Changing a nanobody against a fish BIR protein

The target is baculoviral IAP repeat-containing protein 5.1-like, from Cypriniformes.

Target sequence: MSNAEVIASRLLTFNQMYSYEKRLQTFSEWPFREDCQCTPELMAKAGFVHCPSENEPDVACCFYCLRELEGWEPEDNPWSEHAKRSPNCAFLHMKKTFDKLTAIEYFQLEQERLRIYIKKMGHRKIAFFRDEVETTSKNLRALI

Starting nanobody, numbered sequentially rather than by an antibody scheme: EVQLVESGGGLVQAGGSLRLSCVASGITSLTRAIAWYRQPPGNERDWVATIHKTKANYADSVKGRFTVSRDNAKNTLYLQMNSLEPEDTATYYCWDFKNKIWGQGTLVTVSS

The predicted pose of the binder on its target:
């Protein structure tokens, strides 16, 4: 399981996801289009990127804070769901669109995004190591 | 337990029509969102259509040719496929968003 490798890949590729249009393009296979709240447009406006898996076609991930949400229903409001689950995400508090950010504002956002990603990668690696220790301990006990 | 069972697939000539059925068993919530997906041979699953209540959304590639309908008395979702093209050849699946289950699939083959 390469959860840390997934986060590392996203570190390199999600910097372009400050663009609303780039986020919107990821929703071409999104199953909710019309007569619903969780449209591709509103999903992208809320900072989400479509991240489907083989078994879960409606997984969405915030490009900035990496919050993953699934189990979407047509009446779910993407902004509200994002804010409920990650109220401190700096993307949700941006006062400007990406094209209006100064270089310093962009750099500050990128510093925080990178810090978030690095912290989550480290957490995933620590969790993986702890799982390996637990498995080894269980195997040693079985030799008794 | 909720199960989805697709049926109605088969071999059809280009330009023909088929009607697929997806029967839900158990305590079903067909008033919730249910979708049709398809998996062409050797490819990933593609979204086809979603129905919620009485409203349906369609992928661009099938809009105007495919129609989803629902019969709540029979707990059945239908996919009417008209003007079939060889590119519509795929295994067709139902997906229930609430219960996160797939059906077993039904194969549709469109010959030229």

Every structure and outcome here comes from a computer model, and none of the binding has been measured in the lab.

The first variant changes the binder's lysine 100 to serine. This CDR3 lysine forms salt bridges with the target's Glu56 and Glu70 and also rests against Glu70. The variant is inferior by the score, so the starting design remains the incumbent, the best so far. The model cannot place the altered nanobody with confidence. Serine is short and uncharged, and the likely cost is the lost attraction to those glutamates.

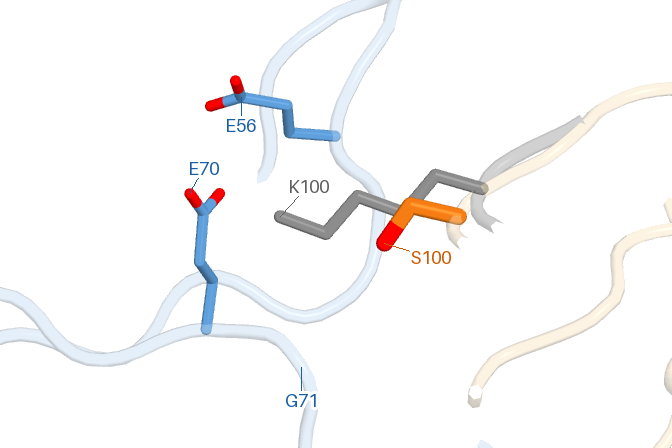
Lysine 100 to serine near the target's Glu56, Glu70 and Gly71, with the old side chain in gray, the new one in orange and target residues in blue. These views use one predicted model apiece and draw its polar contacts as dashes; some don't hold up in repeat predictions, and the text doesn't count them.

Next, lysine 53 in CDR2 becomes glutamate. The lysine has no lasting contact with the target. This charge reversal proves superior by the score and becomes the incumbent. The glutamate makes no lasting contact either, so the contacts do not explain the gain, and an extra negative charge is hardly an obvious match for an acidic site.

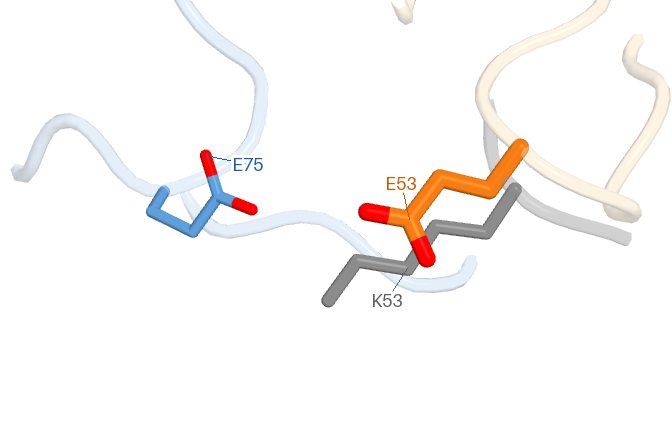
Lysine 53 to glutamate, shown with the target's Glu75.

Two changes then come together: arginine 32 to proline in CDR1, and asparagine 57 to aspartate in CDR2. The arginine pairs with the target's Glu75, while the asparagine hydrogen bonds to the backbone of the target's Arg33 and Glu34 and lies against Arg33. By the score, the pair is far inferior to the incumbent, and no reliable binding arrangement emerges. Proline removes a positive charge and constrains the loop, while aspartate gives up a side-chain hydrogen bond donor and brings negative charge toward an acidic stretch. Either could be responsible.

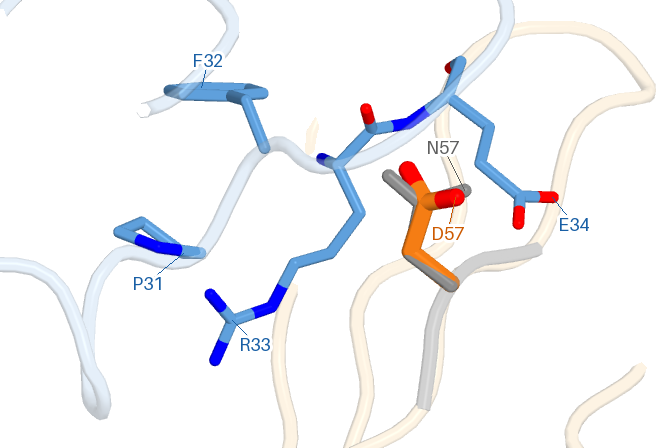
Asparagine 57 to aspartate, overlaid on the earlier design's pose beside the target's Pro31, Phe32, Arg33 and Glu34.

Another CDR2 variant changes threonine 50 to serine. The threonine hydrogen bonds to the backbone of the target's Pro31 and touches its Phe32. The result is far inferior by the score, with the nanobody's placement left uncertain. Serine keeps the hydroxyl and lacks only a methyl group, which suggests that the methyl matters, perhaps by filling space beside Phe32 or by holding the hydroxyl in position.

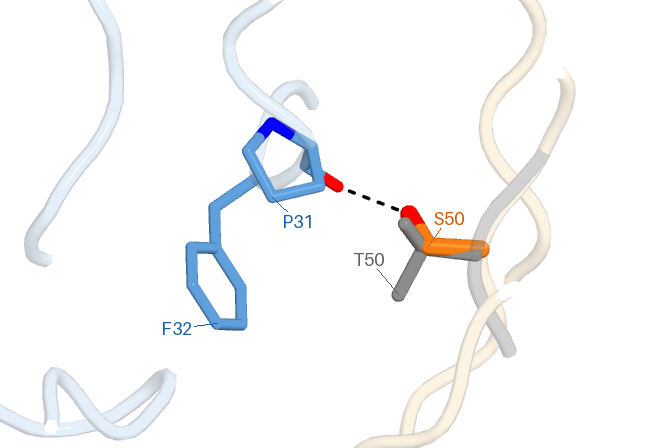
Threonine 50 to serine next to the target's Pro31 and Phe32.

In CDR3, phenylalanine 97 changes to asparagine. Its ring sits against the target's Pro31, Phe32 and Asp58. The score puts this variant far below the incumbent, and the model finds no dependable way to dock it. Proline and phenylalanine offer a nonpolar surface that suits an aromatic ring, and a small polar amide probably covers it poorly.

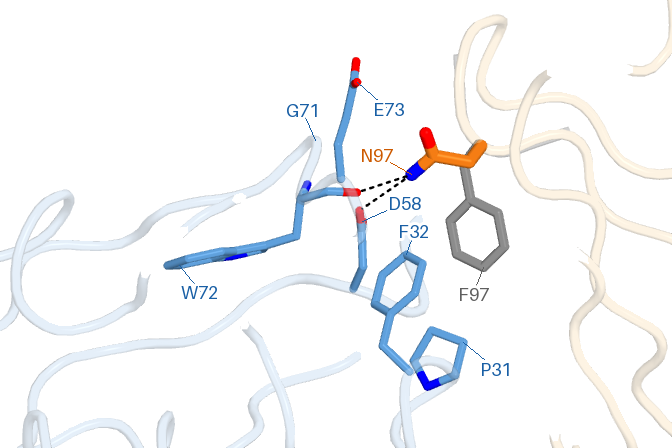
Phenylalanine 97 to asparagine among the target's Pro31, Phe32, Asp58 and Trp72.

Lysine 100 to serine comes up again, now in the design carrying Glu53. As before, the lysine bridges to the target's Glu56 and Glu70. This time the variant is about level by the score, and the incumbent stays. The serine has no persistent partner, but the binder's Arg32 gains a salt bridge with the target's Glu73, which may offset the loss. The cost of a change can evidently depend on the design around it.

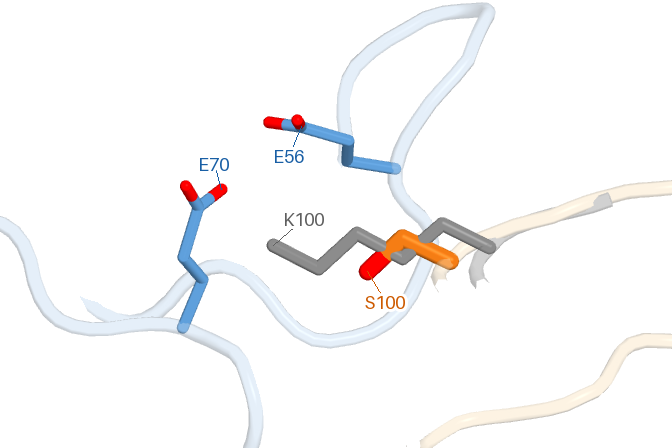
Lysine 100 to serine in the Glu53 design, with the target's Glu56 and Glu70.

The same lysine 100, with its salt bridges to Glu56 and Glu70, next becomes arginine. The score rates this variant superior, and it takes over as the incumbent. Arg100 forms a salt bridge with the target's Asp58 and lies along Glu70. Arginine keeps the positive charge but spreads it over a broad, flat group with a slightly longer reach, which plausibly fits this cluster of carboxylates better.

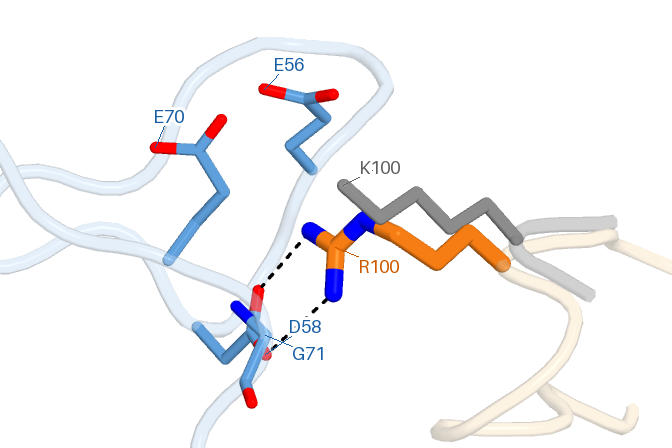
Lysine 100 to arginine beside the target's Glu56, Asp58 and Glu70.

Phenylalanine 97, which touches the target's Pro31 and Phe32 in the incumbent, is changed to tryptophan. The variant comes out inferior by the score. The larger ring keeps those contacts and adds the target's Trp30 and Asp58, but the whole nanobody shifts. Its framework Trp47 loses a backbone hydrogen bond to the target's Glu29 and its contact with Pro31, while new contacts form elsewhere, including a hydrogen bond from the binder's Tyr37 to Glu29. Tryptophan seems too bulky to fit without disturbing its neighbors. Taken with the asparagine result, this points to a space suited to phenylalanine.

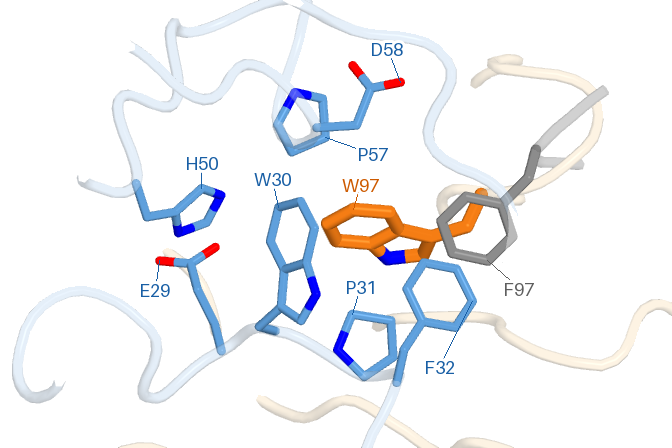
Phenylalanine 97 to tryptophan near the target's Trp30, Pro31, Phe32 and Asp58.

Asparagine 57 then changes to tryptophan. The asparagine rests against the target's Arg33 and Glu34 and hydrogen bonds to their backbone. By the score the variant is superior, making it the new incumbent. Trp57 retains a hydrogen bond to the Glu34 backbone and spreads across the target's Phe32, Arg33, Cys36 and Pro74. Nearby, the binder's Lys55 trades its close fit against the target's Asp35 for a hydrogen bond to that residue's backbone. The likely advantage is that tryptophan covers a wide, largely nonpolar patch while still offering a hydrogen bond donor.

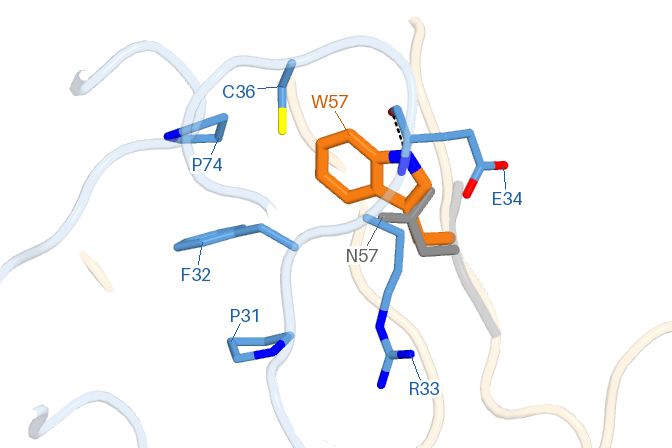
Asparagine 57 to tryptophan with the target's Phe32, Arg33, Glu34, Cys36 and Pro74.

In CDR1, alanine 33 becomes phenylalanine. The alanine touches the target's Pro74 in the starting design but has no consistent contact in the incumbent. This variant is far inferior by the score, and the model can no longer settle on a position for the nanobody. There is probably too little room here for a ring.

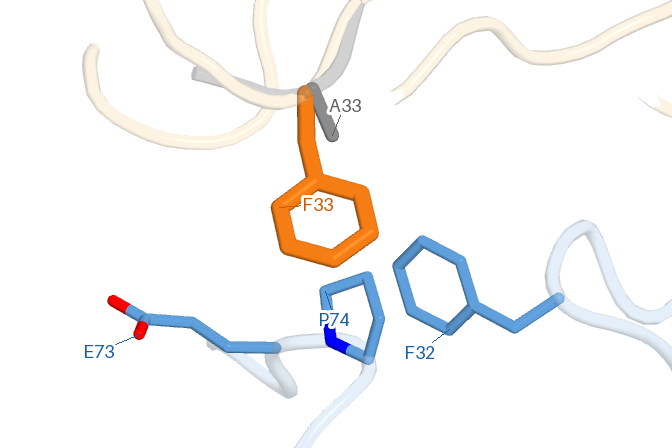
Alanine 33 to phenylalanine, overlaid on the earlier design's pose near the target's Phe32, Glu73 and Pro74.

A further variant changes that alanine 33, still without a consistent partner, to isoleucine. Against the incumbent, it is far inferior by the score. Ile33 does reach the target's Phe32 and Pro74, and the binder's Trp47 and Lys55 pick up contacts with the target's Trp30 and Asp35. However, the binder's Thr50 comes away from Phe32, and its Trp57 from Cys36. Both substitutions suggest that bulk at position 33 crowds neighbors that already fit well.

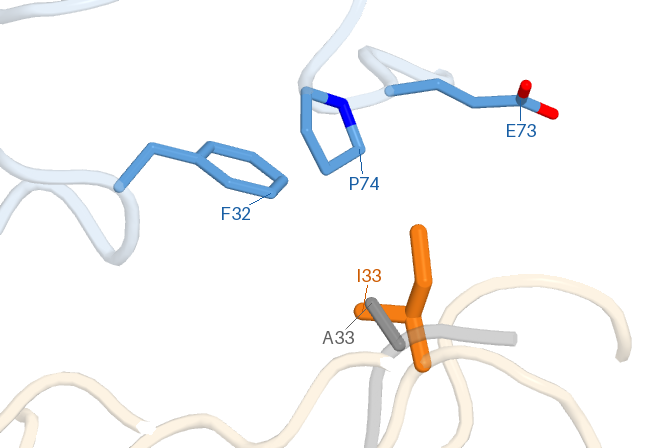
Alanine 33 to isoleucine beside the target's Phe32, Glu73 and Pro74.

The next variant combines arginine 32 to histidine in CDR1 with histidine 52 to tyrosine in CDR2. In the incumbent, the arginine forms a salt bridge with the target's Glu73, and the histidine lies against its Pro74. Together the changes are superior by the score, and both are carried forward. His32 has no regular contact, whereas Tyr52 touches both Pro74 and Glu75 on the target, and the binder's Lys55 again nestles against Asp35. The broader reach of tyrosine is a plausible explanation, but neither change is tested alone, so the credit cannot be assigned.

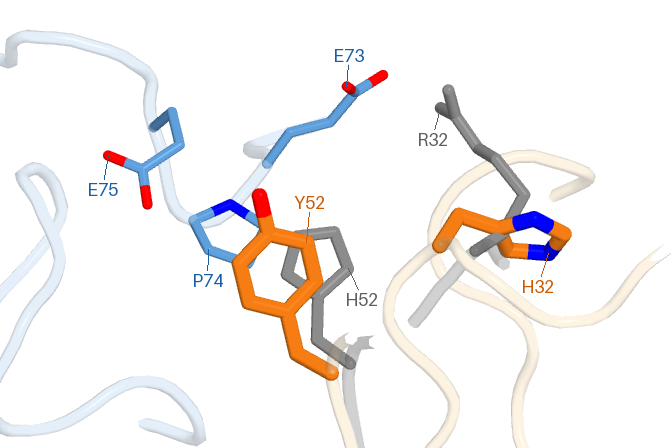
Histidine 52 to tyrosine and arginine 32 to histidine, with the target's Glu73, Pro74 and Glu75.

Tryptophan 57 to glycine is then paired with arginine 100 to aspartate. The tryptophan covers the target's Phe32, Arg33, Cys36 and Pro74 and hydrogen bonds to the Glu34 backbone. The arginine now bridges to Glu56 as well as Asp58, and leans on Glu70. The score ranks the combination far inferior, and no trustworthy complex is predicted. Glycine removes the whole ring system and aspartate puts a negative charge among carboxylates. Both probably hurt, though their shares are unknown.

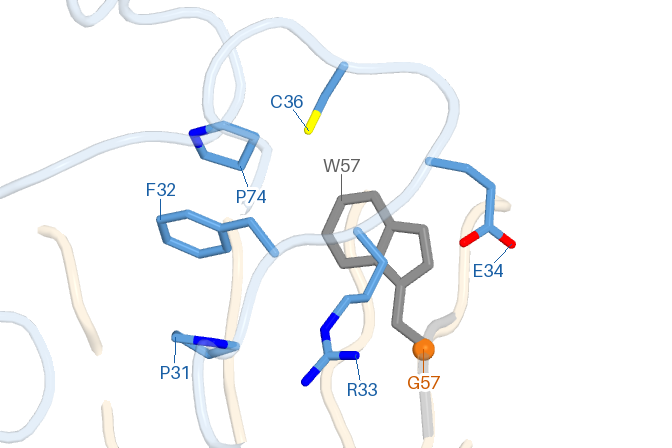
Tryptophan 57 to glycine, overlaid on the earlier design's pose with the target's Phe32, Arg33, Glu34, Cys36 and Pro74.

Tyrosine 52, which lies against the target's Pro74 and Glu75, changes to aspartate. The outcome is inferior by the score. Asp52 still touches Pro74 but loses Glu75. The binder's Ala33, which contacts Pro74 in this incumbent, lets go of it, while its Phe97 gains contact with the target's Asp58. Aspartate likely offers the proline less surface than a ring does, and its charge is a poor match for the neighboring glutamate.

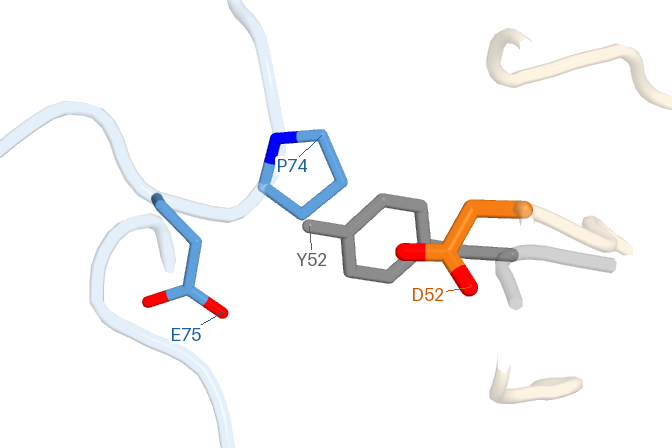
Tyrosine 52 to aspartate next to the target's Pro74 and Glu75.

Arginine 100 becomes serine, at the position that bridges to the target's Glu56 and Asp58 and rests on Glu70. By the score, this variant is inferior to the incumbent. The serine holds on to none of those partners. Serine here has either lost ground or held level, which suggests that a long, positive side chain helps, by an amount that depends on the rest of the binder.

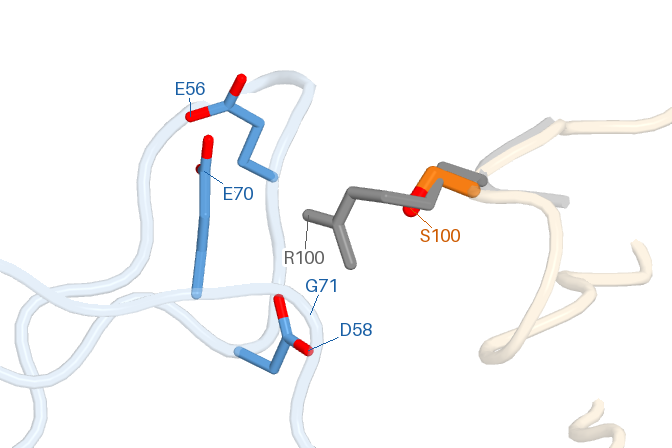
Arginine 100 to serine near the target's Glu56, Asp58 and Glu70.

Tryptophan 57 changes to tyrosine. The tryptophan spans the target's Phe32, Arg33, Cys36 and Pro74 and hydrogen bonds to the backbone of Glu34. The variant turns out far inferior by the score. Tyr57 keeps Phe32, Arg33 and Cys36 but loses Pro74 and the hydrogen bond. The binder's Ala33 also parts from Pro74, while its Phe97 picks up Asp58. An aromatic ring alone is apparently not enough. Asparagine and tryptophan both bond to the Glu34 backbone, so that link may matter alongside tryptophan's wider coverage.

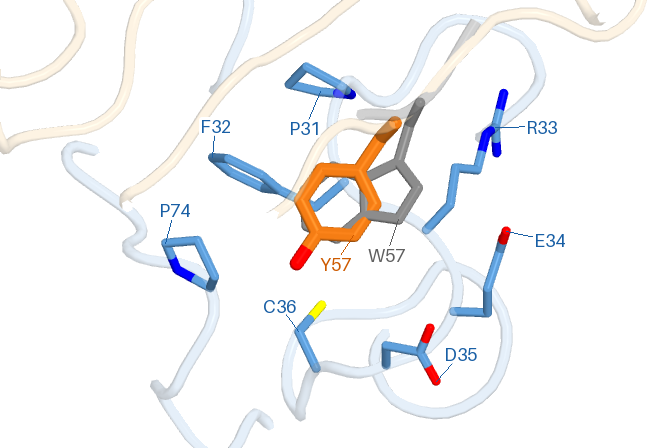
Tryptophan 57 to tyrosine with the target's Phe32, Arg33, Glu34, Cys36 and Pro74.

The best design overall carries arginine 32 to histidine, histidine 52 to tyrosine, lysine 53 to glutamate, asparagine 57 to tryptophan and lysine 100 to arginine. It is far superior to the start by the score, and its interface is predicted with confidence.

Final sequence: EVQLVESGGGLVQAGGSLRLSCVASGITSLTHAIAWYRQPPGNERDWVATIYETKAWYADSVKGRFTVSRDNAKNTLYLQMNSLEPEDTATYYCWDFKNRIWGQGTLVTVSS

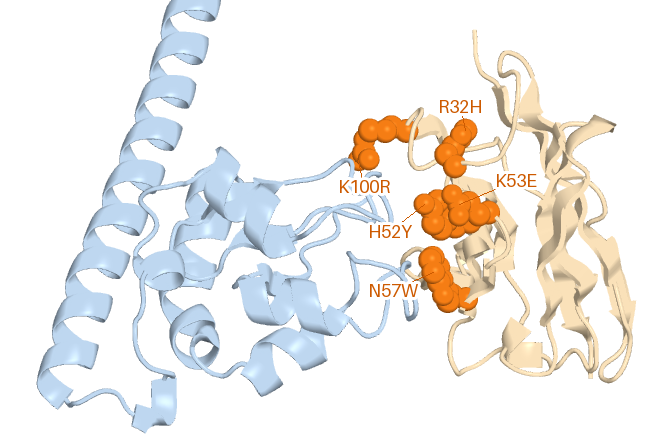
The whole final complex, with the target in pale blue, the binder in pale orange and side chains that differ from the start as orange spheres.

The predictions favor a binder that fits closely around the target's Pro31, Phe32 and Pro74. That means threonine at binder position 50, for its backbone hydrogen bond and methyl group, phenylalanine at 97, and tryptophan at 57, where it combines broad coverage with a bond to the Glu34 backbone. Position 52 does better with tyrosine than with aspartate, and position 33 is best kept small. At 100, arginine is preferred for the target's acidic Glu56, Asp58 and Glu70. The binder's Trp47 lies against the target's Glu29, Pro31 and Arg33, its Tyr37, Trp95 and Trp102 meet Pro57, and its Lys55 engages Asp35 and Glu75, though none of these is varied.

The predictions argue against added bulk at 33, a larger ring or small polar group at 97, serine at 50, tyrosine at 57 and loss of the positive charge at 100. Acidic side chains facing the target's carboxylates also look unpromising, although glutamate is favored at 53, where it makes no lasting contact.